# Designing an antibody Fv against a DUF5615 domain-containing protein from Nitrospira sp.

Target sequence: MRARGIDAHNVYDLRQQGWSDAALLQSSAANGRVFVTHNIRDFMALHHTYLAQGRFHAGIVVTPMRPIGTLLTRLMTLHETTTVEEMSNTLRFL

Starting Fv, numbered sequentially along each chain: VH: QVQLQQSGAELARPGASVKLSCKATGYTSPENIAQWVKQRPGQGMEWIGAISVNTGQTRYTQKFKGKATLTADKSSSTAFMQLRSLASEDSAVYYCARREIDDDKFWWPYWGQGTTLTVSS VL: QAVVTQESALTTSPGETVTLTCRSSTGAVTTSNFPNWVQEKPDHLFTGLIGGTSNRAPGVPARFSGSLIGDKAALTITGAQTEDEAIYFCALSLNGNWVFGGGTKLTVL

Predicted structure:
Amino acid sequence: MRARGIDAHNVYDLRQQGWSDAALLQSSAANGRVFVTHNIRDFMALHHTYLAQGRFHAGIVVTPMRPIGTLLTRLMTLHETTTVEEMSNTLRFL
Amino acid sequence: QVQLQQSGAELARPGASVKLSCKATGYTSPENIAQWVKQRPGQGMEWIGAISVNTGQTRYTQKFKGKATLTADKSSSTAFMQLRSLASEDSAVYYCARREIDDDKFWWPYWGQGTTLTVSS
Amino acid sequence: QAVVTQESALTTSPGETVTLTCRSSTGAVTTSNFPNWVQEKPDHLFTGLIGGTSNRAPGVPARFSGSLIGDKAALTITGAQTEDEAIYFCALSLNGNWVFGGGTKLTVL
Repeated sequence: MRARGIDAHNVYDLRQQGWSDAALLQSSAANGRVFVTHNIRDFMALHHTYLAQGRFHAGIVVTPMRPIGTLLTRLMTLHETTTVEEMSNTLRFL
Repeated sequence: QVQLQQSGAELARPGASVKLSCKATGYTSPENIAQWVKQRPGQGMEWIGAISVNTGQTRYTQKFKGKATLTADKSSSTAFMQLRSLASEDSAVYYCARREIDDDKFWWPYWGQGTTLTVSS
Repeated sequence: QAVVTQESALTTSPGETVTLTCRSSTGAVTTSNFPNWVQEKPDHLFTGLIGGTSNRAPGVPARFSGSLIGDKAALTITGAQTEDEAIYFCALSLNGNWVFGGGTKLTVL
């Protein structure tokens, strides 16, 4: 069974529509998608809040700014080496 | 109007399993999390765990790992809890509850009517 | 195992202000515990009143307010009414798991 997909590009589009960080995470969580962000500080705080509230997300990947090809390669490696269960409710640095 | 309808009372023998259900109607929260609570007379309330009805992700209190299994059917907005290896201490009223969220605020506003489980020899 | 402690019973009168408290065995209660207050009326009628320390659920009367007082969470009923006679539970998130208090029976005479 394949893990749910990673959709880094969707976050950019939703921010252009004025979505908050909390709304972005809620949307990805509701769709079972891993959330990818460069905003390490704010999403570490959101992650901690989710756990304390007993909420769910499908995984958060925090990463520095990288060329898109490098980012996609590393995300595909993560997808190939990490199960849905291992990503669930975790925050990882890429 | 949000309503949580739980399945009817259960009578079971020790060692058996039972599956309880909780169907939500009128509930439109995008988070869609169902939670389960056990209440025994004089023992207060115990949080068992939660399930995302949308994704099937679960969380359990350590005490209930191995005892309870949470599942859900998204299309009917129904959450399920199976209790296995029943013993007398499993006799209780079991509640489901659903969360409401508005921006970054949340509440436990919606509760089912409870399901009474009696485990007897 | 963490324990959440509430007064077992309190008595008040219509129009009076009463405060219920909620203490954790693991330390001071903070906003990071997301204190929730739930009302139980006869025949197992549960209603969530307060979430995340002070956020009143929609439709809950304004006389109910939540706060932190010292190292405890608190539910204050300002101008109690006879229909407020109920059992009140607090729930705290302790390291991602929810723990309920034993409940406070409020009598309004």

Every structure and binding effect described here is a computer prediction, not a measurement.

## CDR-H2 and the light-chain loops

Round 1. Where does the heavy-chain Q57L variant land relative to the starting design, the first baseline?

Result: Below it in predicted binding. This CDR-H2 substitution trades a polar amide for a hydrophobic side chain. Neither design can be placed reliably on the target, so contacts cannot explain the drop.

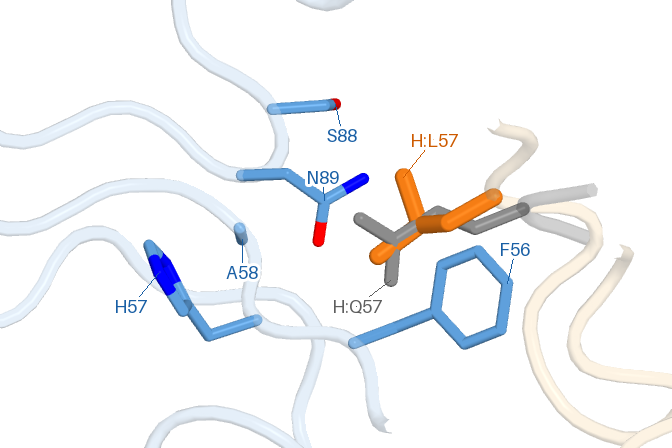
Heavy-chain Q57L near target F56, H57 and S88, with the old side chain gray, the new one orange and target residues blue. These views use one predicted model apiece and draw its polar contacts as dashes; only those that persist from model to model count as bonds in the text.

Round 2. Should I prioritize light-chain F34Y when choosing which binders to make?

Result: Yes; predicted binding rises sharply, and this becomes the baseline. The Fv now adopts a credible pose, with Y34 of CDR-L1 resting against the target's helical A52 and Q53. Tyrosine keeps the ring and adds a hydroxyl, which may suit the polar amide of Q53.

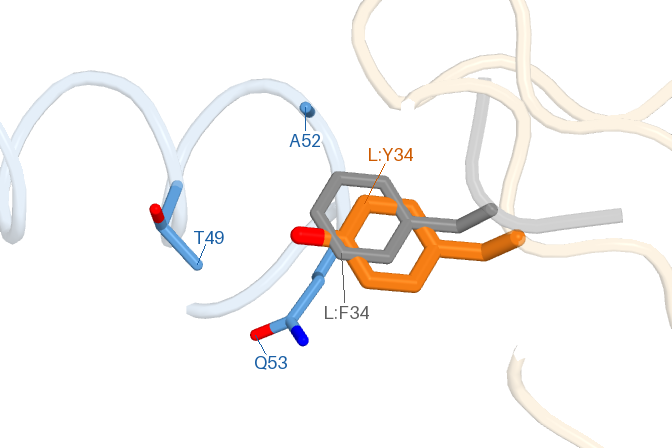
Light-chain F34Y beside target T49, A52 and Q53.

Round 3. Is the light-chain S93V variant a stronger binder than the baseline?

Result: No, it is predicted to be weaker. S93 in CDR-L3 hydrogen-bonds to the backbone of target A52, whereas valine, lacking a hydroxyl, only grazes that residue. Light-chain Y34 gains a hydrogen bond to target Q53, but heavy-chain E31 loses one to target Q26.

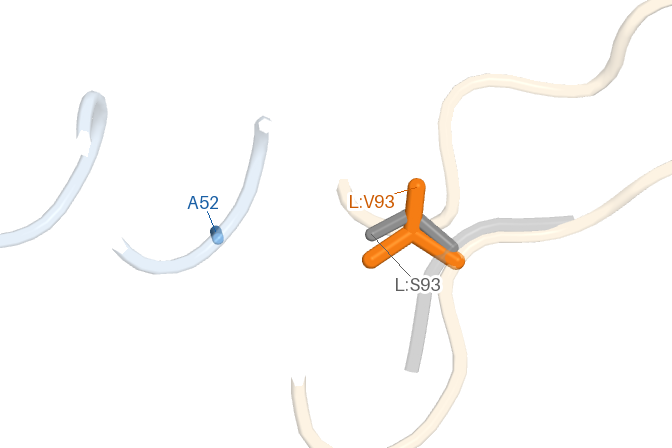
Light-chain S93V beside target A52.

## CDR-H3 and the surrounding loops

Round 4. How does heavy-chain F106R look for binding?

Result: Very poor; modelled binding deteriorates greatly. F106 in CDR-H3 lies against target Q53, and with arginine the Fv has no dependable pose. A flexible, charged side chain probably cannot replace the ring's packing.

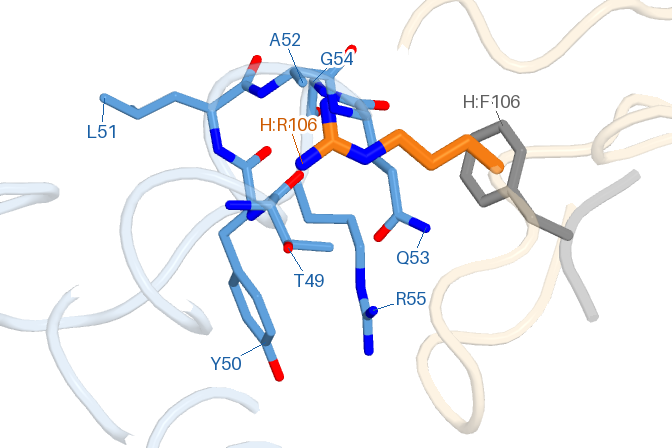
Heavy-chain F106R laid onto the earlier pose, near target residues T49 to R55.

Round 5. Where does light-chain Y34F/G96L land relative to the baseline?

Result: Far below it in the predictions, with no clear placement on the target. The pair removes the hydroxyl near target A52 and Q53 and adds bulk in CDR-L3, where glycine skims target L51 to G54. Undoing round 2 probably hurts, but leucine's share cannot be separated.

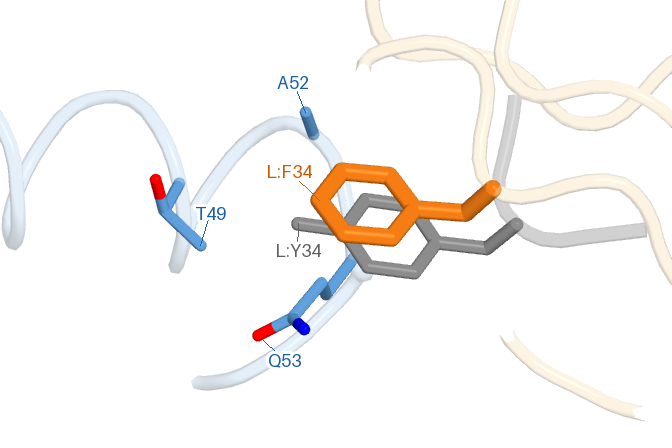
Light-chain Y34F beside target T49, A52 and Q53.

Round 6. Should I prioritize heavy-chain N54S/light-chain N95F?

Result: No; expected binding falls steeply. In the baseline, heavy-chain N54 brushes target A30, and light-chain N95 brushes target L51 and A52. The variant's pose is uncertain, and such faint contacts do not reveal which substitution is responsible.

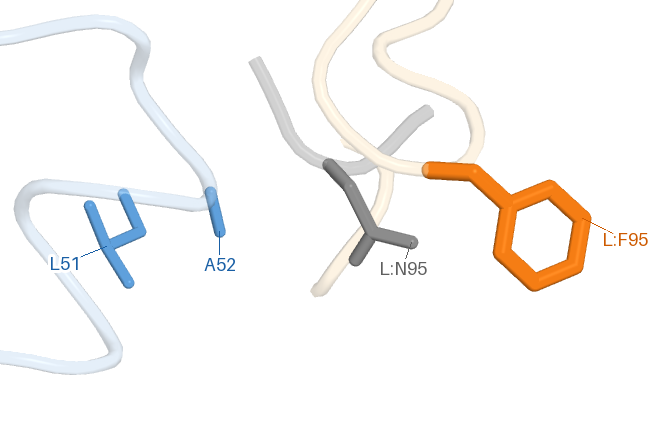
Light-chain N95F laid onto the earlier pose, beside target L51 and A52.

Round 7. Is the heavy-chain S52F variant a stronger binder than the baseline?

Result: No, it is computed to be much weaker. The small S52 of CDR-H2 sits against target F56, and with phenylalanine no convincing pose remains. There may simply be no room for a second ring.

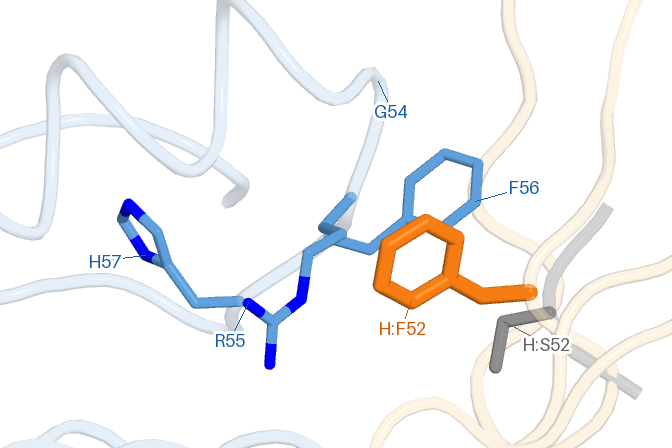
Heavy-chain S52F laid onto the earlier pose, near target R55, F56 and H57.

## CDR-L3 and CDR-H3

Round 8. How does light-chain N95S look for binding?

Result: Unremarkable, with predicted binding about the same, so the baseline stays. Asparagine lightly touches target L51 and A52, and serine just reaches L51. The amide appears to contribute little.

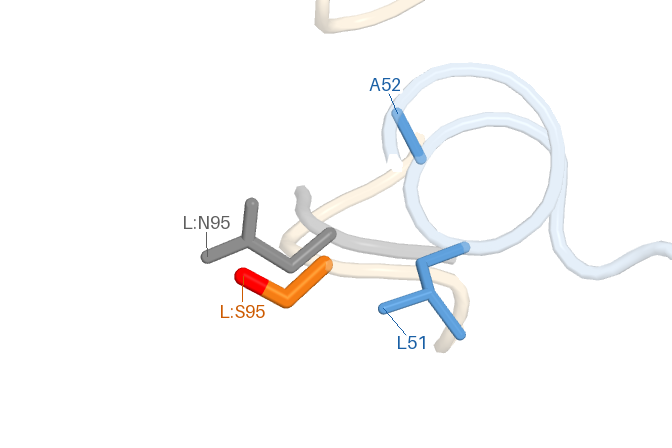
Light-chain N95S beside target L51 and A52.

Round 9. Where does light-chain N95G/N97L land relative to the baseline?

Result: Above it in predicted binding, and both substitutions are carried forward. Light-chain position 95 still only grazes target L51 and A52, and position 97 has no consistent target contact before or after. Elsewhere, heavy-chain R59 gains hydrogen bonds to the backbone of target G54 and R55, while heavy-chain E31 loses its bond to target Q26. An altered CDR-L3 may let the Fv seat differently, though neither substitution can be credited alone.

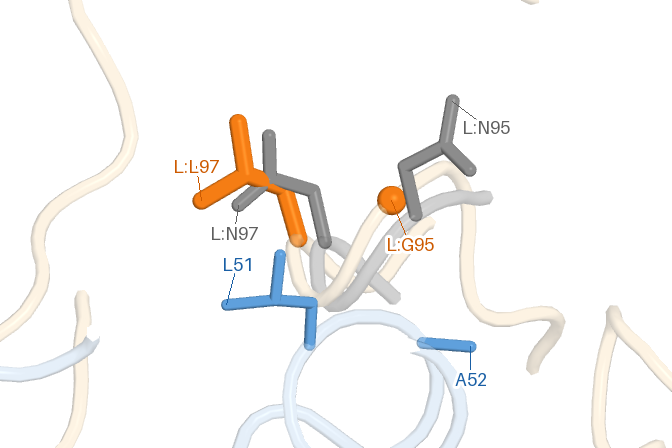
Light-chain N95G/N97L with target L51 and A52.

Round 10. Should I prioritize heavy-chain W107Y?

Result: There is no particular reason to; computed binding hardly changes, and tryptophan stays. Neither aromatic side chain keeps a lasting contact with the target in this comparison, which fits the neutral outcome.

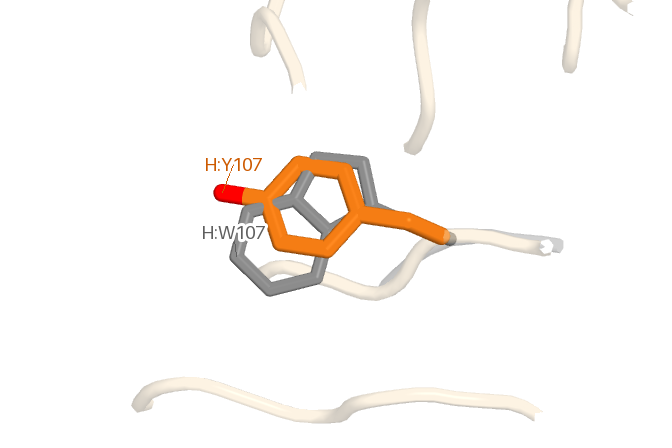
Heavy-chain W107Y, with no target residue close enough to be drawn.

Round 11. Is the light-chain G96N variant a stronger binder than the baseline?

Result: No, it is predicted to be weaker. G96 now forms a backbone-to-backbone hydrogen bond with target L51. Asparagine replaces this with packing against L51 and a bond to the backbone of target A52. Heavy-chain R59 swaps a backbone bond from target G54 to L51, and heavy-chain E31 shifts its packing from target Q26 to R55. The added side chain seems to disturb a close fit.

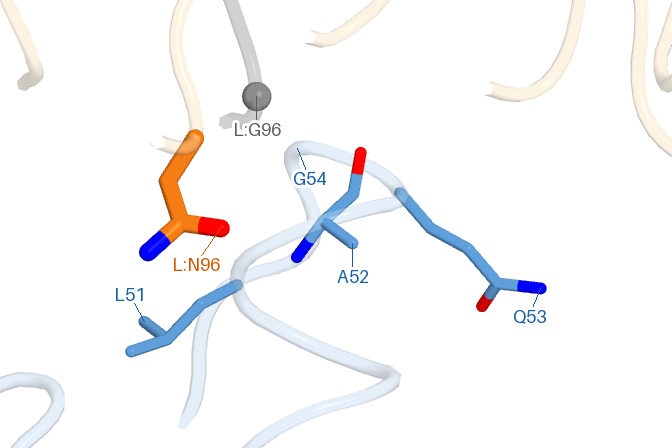
Light-chain G96N beside target L51, A52, Q53 and G54.

## CDR-H1 and the wider interface

Round 12. How does heavy-chain P30I look for binding?

Result: Promising: modelled binding improves, and the substitution joins the baseline. Proline in CDR-H1 scarcely reaches target Q26 and A30, while isoleucine settles against Q26. Heavy-chain E31 regains its hydrogen bond to target Q26, and heavy-chain D104 gains one to target Q53.

These gains apparently outweigh the costs. Heavy-chain R99 loses a bond to the backbone of target Q53 and comes near the like-charged target R55, and heavy-chain I101 no longer packs against R55.

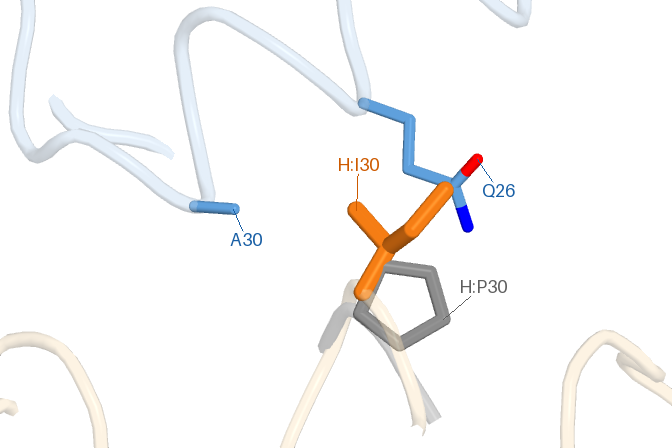
Heavy-chain P30I beside target Q26 and A30.

Round 13. Where does light-chain G96V land relative to the baseline?

Result: Below it in predicted binding. Valine presses against target L51 but loses glycine's backbone hydrogen bond to it. Heavy-chain R59 loses its packing with target G54, and heavy-chain D104 its bond to target Q53. In exchange, heavy-chain A50 meets target F56, and heavy-chain R99 trades its closeness to target R55 for bonds to the Q53 and G54 backbone. As with asparagine, new contacts do not seem to make up for losing glycine.

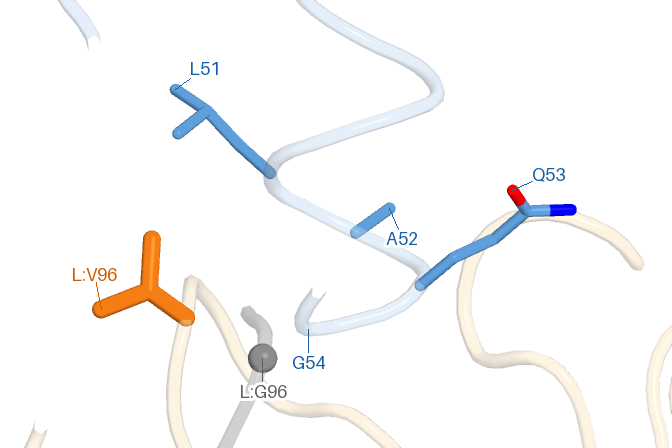
Light-chain G96V beside target L51, A52, Q53 and G54.

Round 14. Should I prioritize heavy-chain E31D/light-chain Y34F?

Result: No; expected binding falls. The shorter heavy-chain D31 keeps the salt bridge to target R55 but loses both the hydrogen bond and the packing with target Q26. Light-chain F34 still rests on target A52 and Q53, without the bond that tyrosine makes to Q53 in this baseline. Heavy-chain D104 also exchanges its Q53 bond for a salt bridge with target R55. Either substitution, or both, could explain the decline.

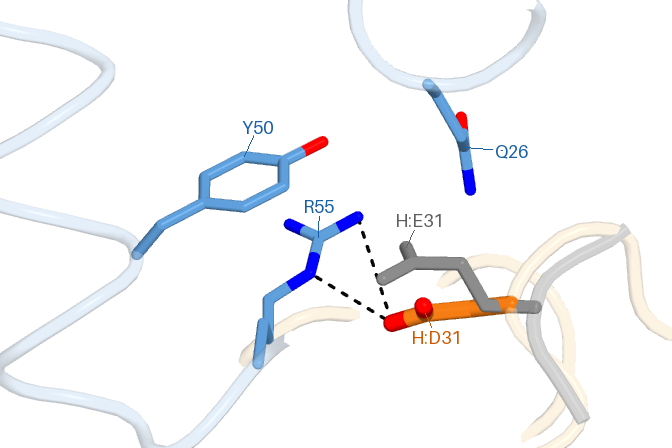
Heavy-chain E31D near target Q26, Y50 and R55.

Round 15. Is the heavy-chain I101V variant a stronger binder than the baseline?

Result: No, it is predicted to be roughly equivalent, and isoleucine stays. Neither residue holds a steady target contact here, so trimming one carbon from this CDR-H3 side chain plausibly matters little.

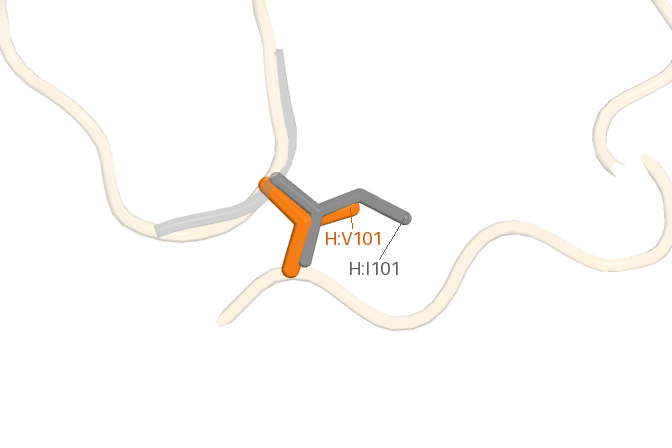
Heavy-chain I101V, with no target residue close enough to be drawn.

## The whole interface

The best design carries heavy-chain P30I and light-chain F34Y/N95G/N97L. Its predicted binding is far better than that of the start, and its interface is modelled with moderate confidence.

Final sequence: VH: QVQLQQSGAELARPGASVKLSCKATGYTSIENIAQWVKQRPGQGMEWIGAISVNTGQTRYTQKFKGKATLTADKSSSTAFMQLRSLASEDSAVYYCARREIDDDKFWWPYWGQGTTLTVSS VL: QAVVTQESALTTSPGETVTLTCRSSTGAVTTSNYPNWVQEKPDHLFTGLIGGTSNRAPGVPARFSGSLIGDKAALTITGAQTEDEAIYFCALSLGGLWVFGGGTKLTVL

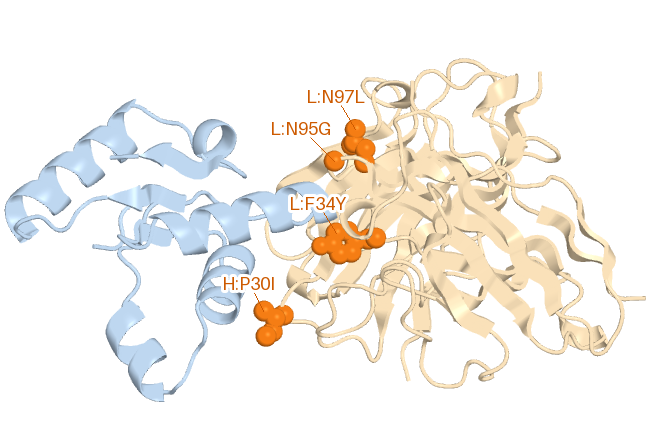
The final complex, with the target pale blue, the binder pale orange and side chains that differ from the start as orange spheres.

The predictions favor a binder that hydrogen-bonds along the target backbone from L51 to H57 while packing around Q53, R55 and F56. On the light chain, this means tyrosine at 34 to pack and bond with target Q53, serine at 93 to bond with the target A52 backbone, and glycine at 96 to approach target L51. Light-chain G95 and L97 are favored as a pair, perhaps indirectly.

On the heavy chain, they favor isoleucine at 30 against target Q26, a small residue at 52 beside target F56, and probably glutamate at 31, long enough to engage both target Q26 and R55. Heavy-chain Q57 bonds to target H57 and S88, R59 to target G54 and R55, and D104 to target Q53. Heavy-chain I33 and W107 add packing in the final model, although tyrosine at 107 is tolerated in an earlier baseline.

The predictions argue against bulk at heavy-chain 52 or light-chain 96, hydrophobic replacements for light-chain S93 or heavy-chain Q57, arginine at heavy-chain 106, and removing the hydroxyl of light-chain Y34.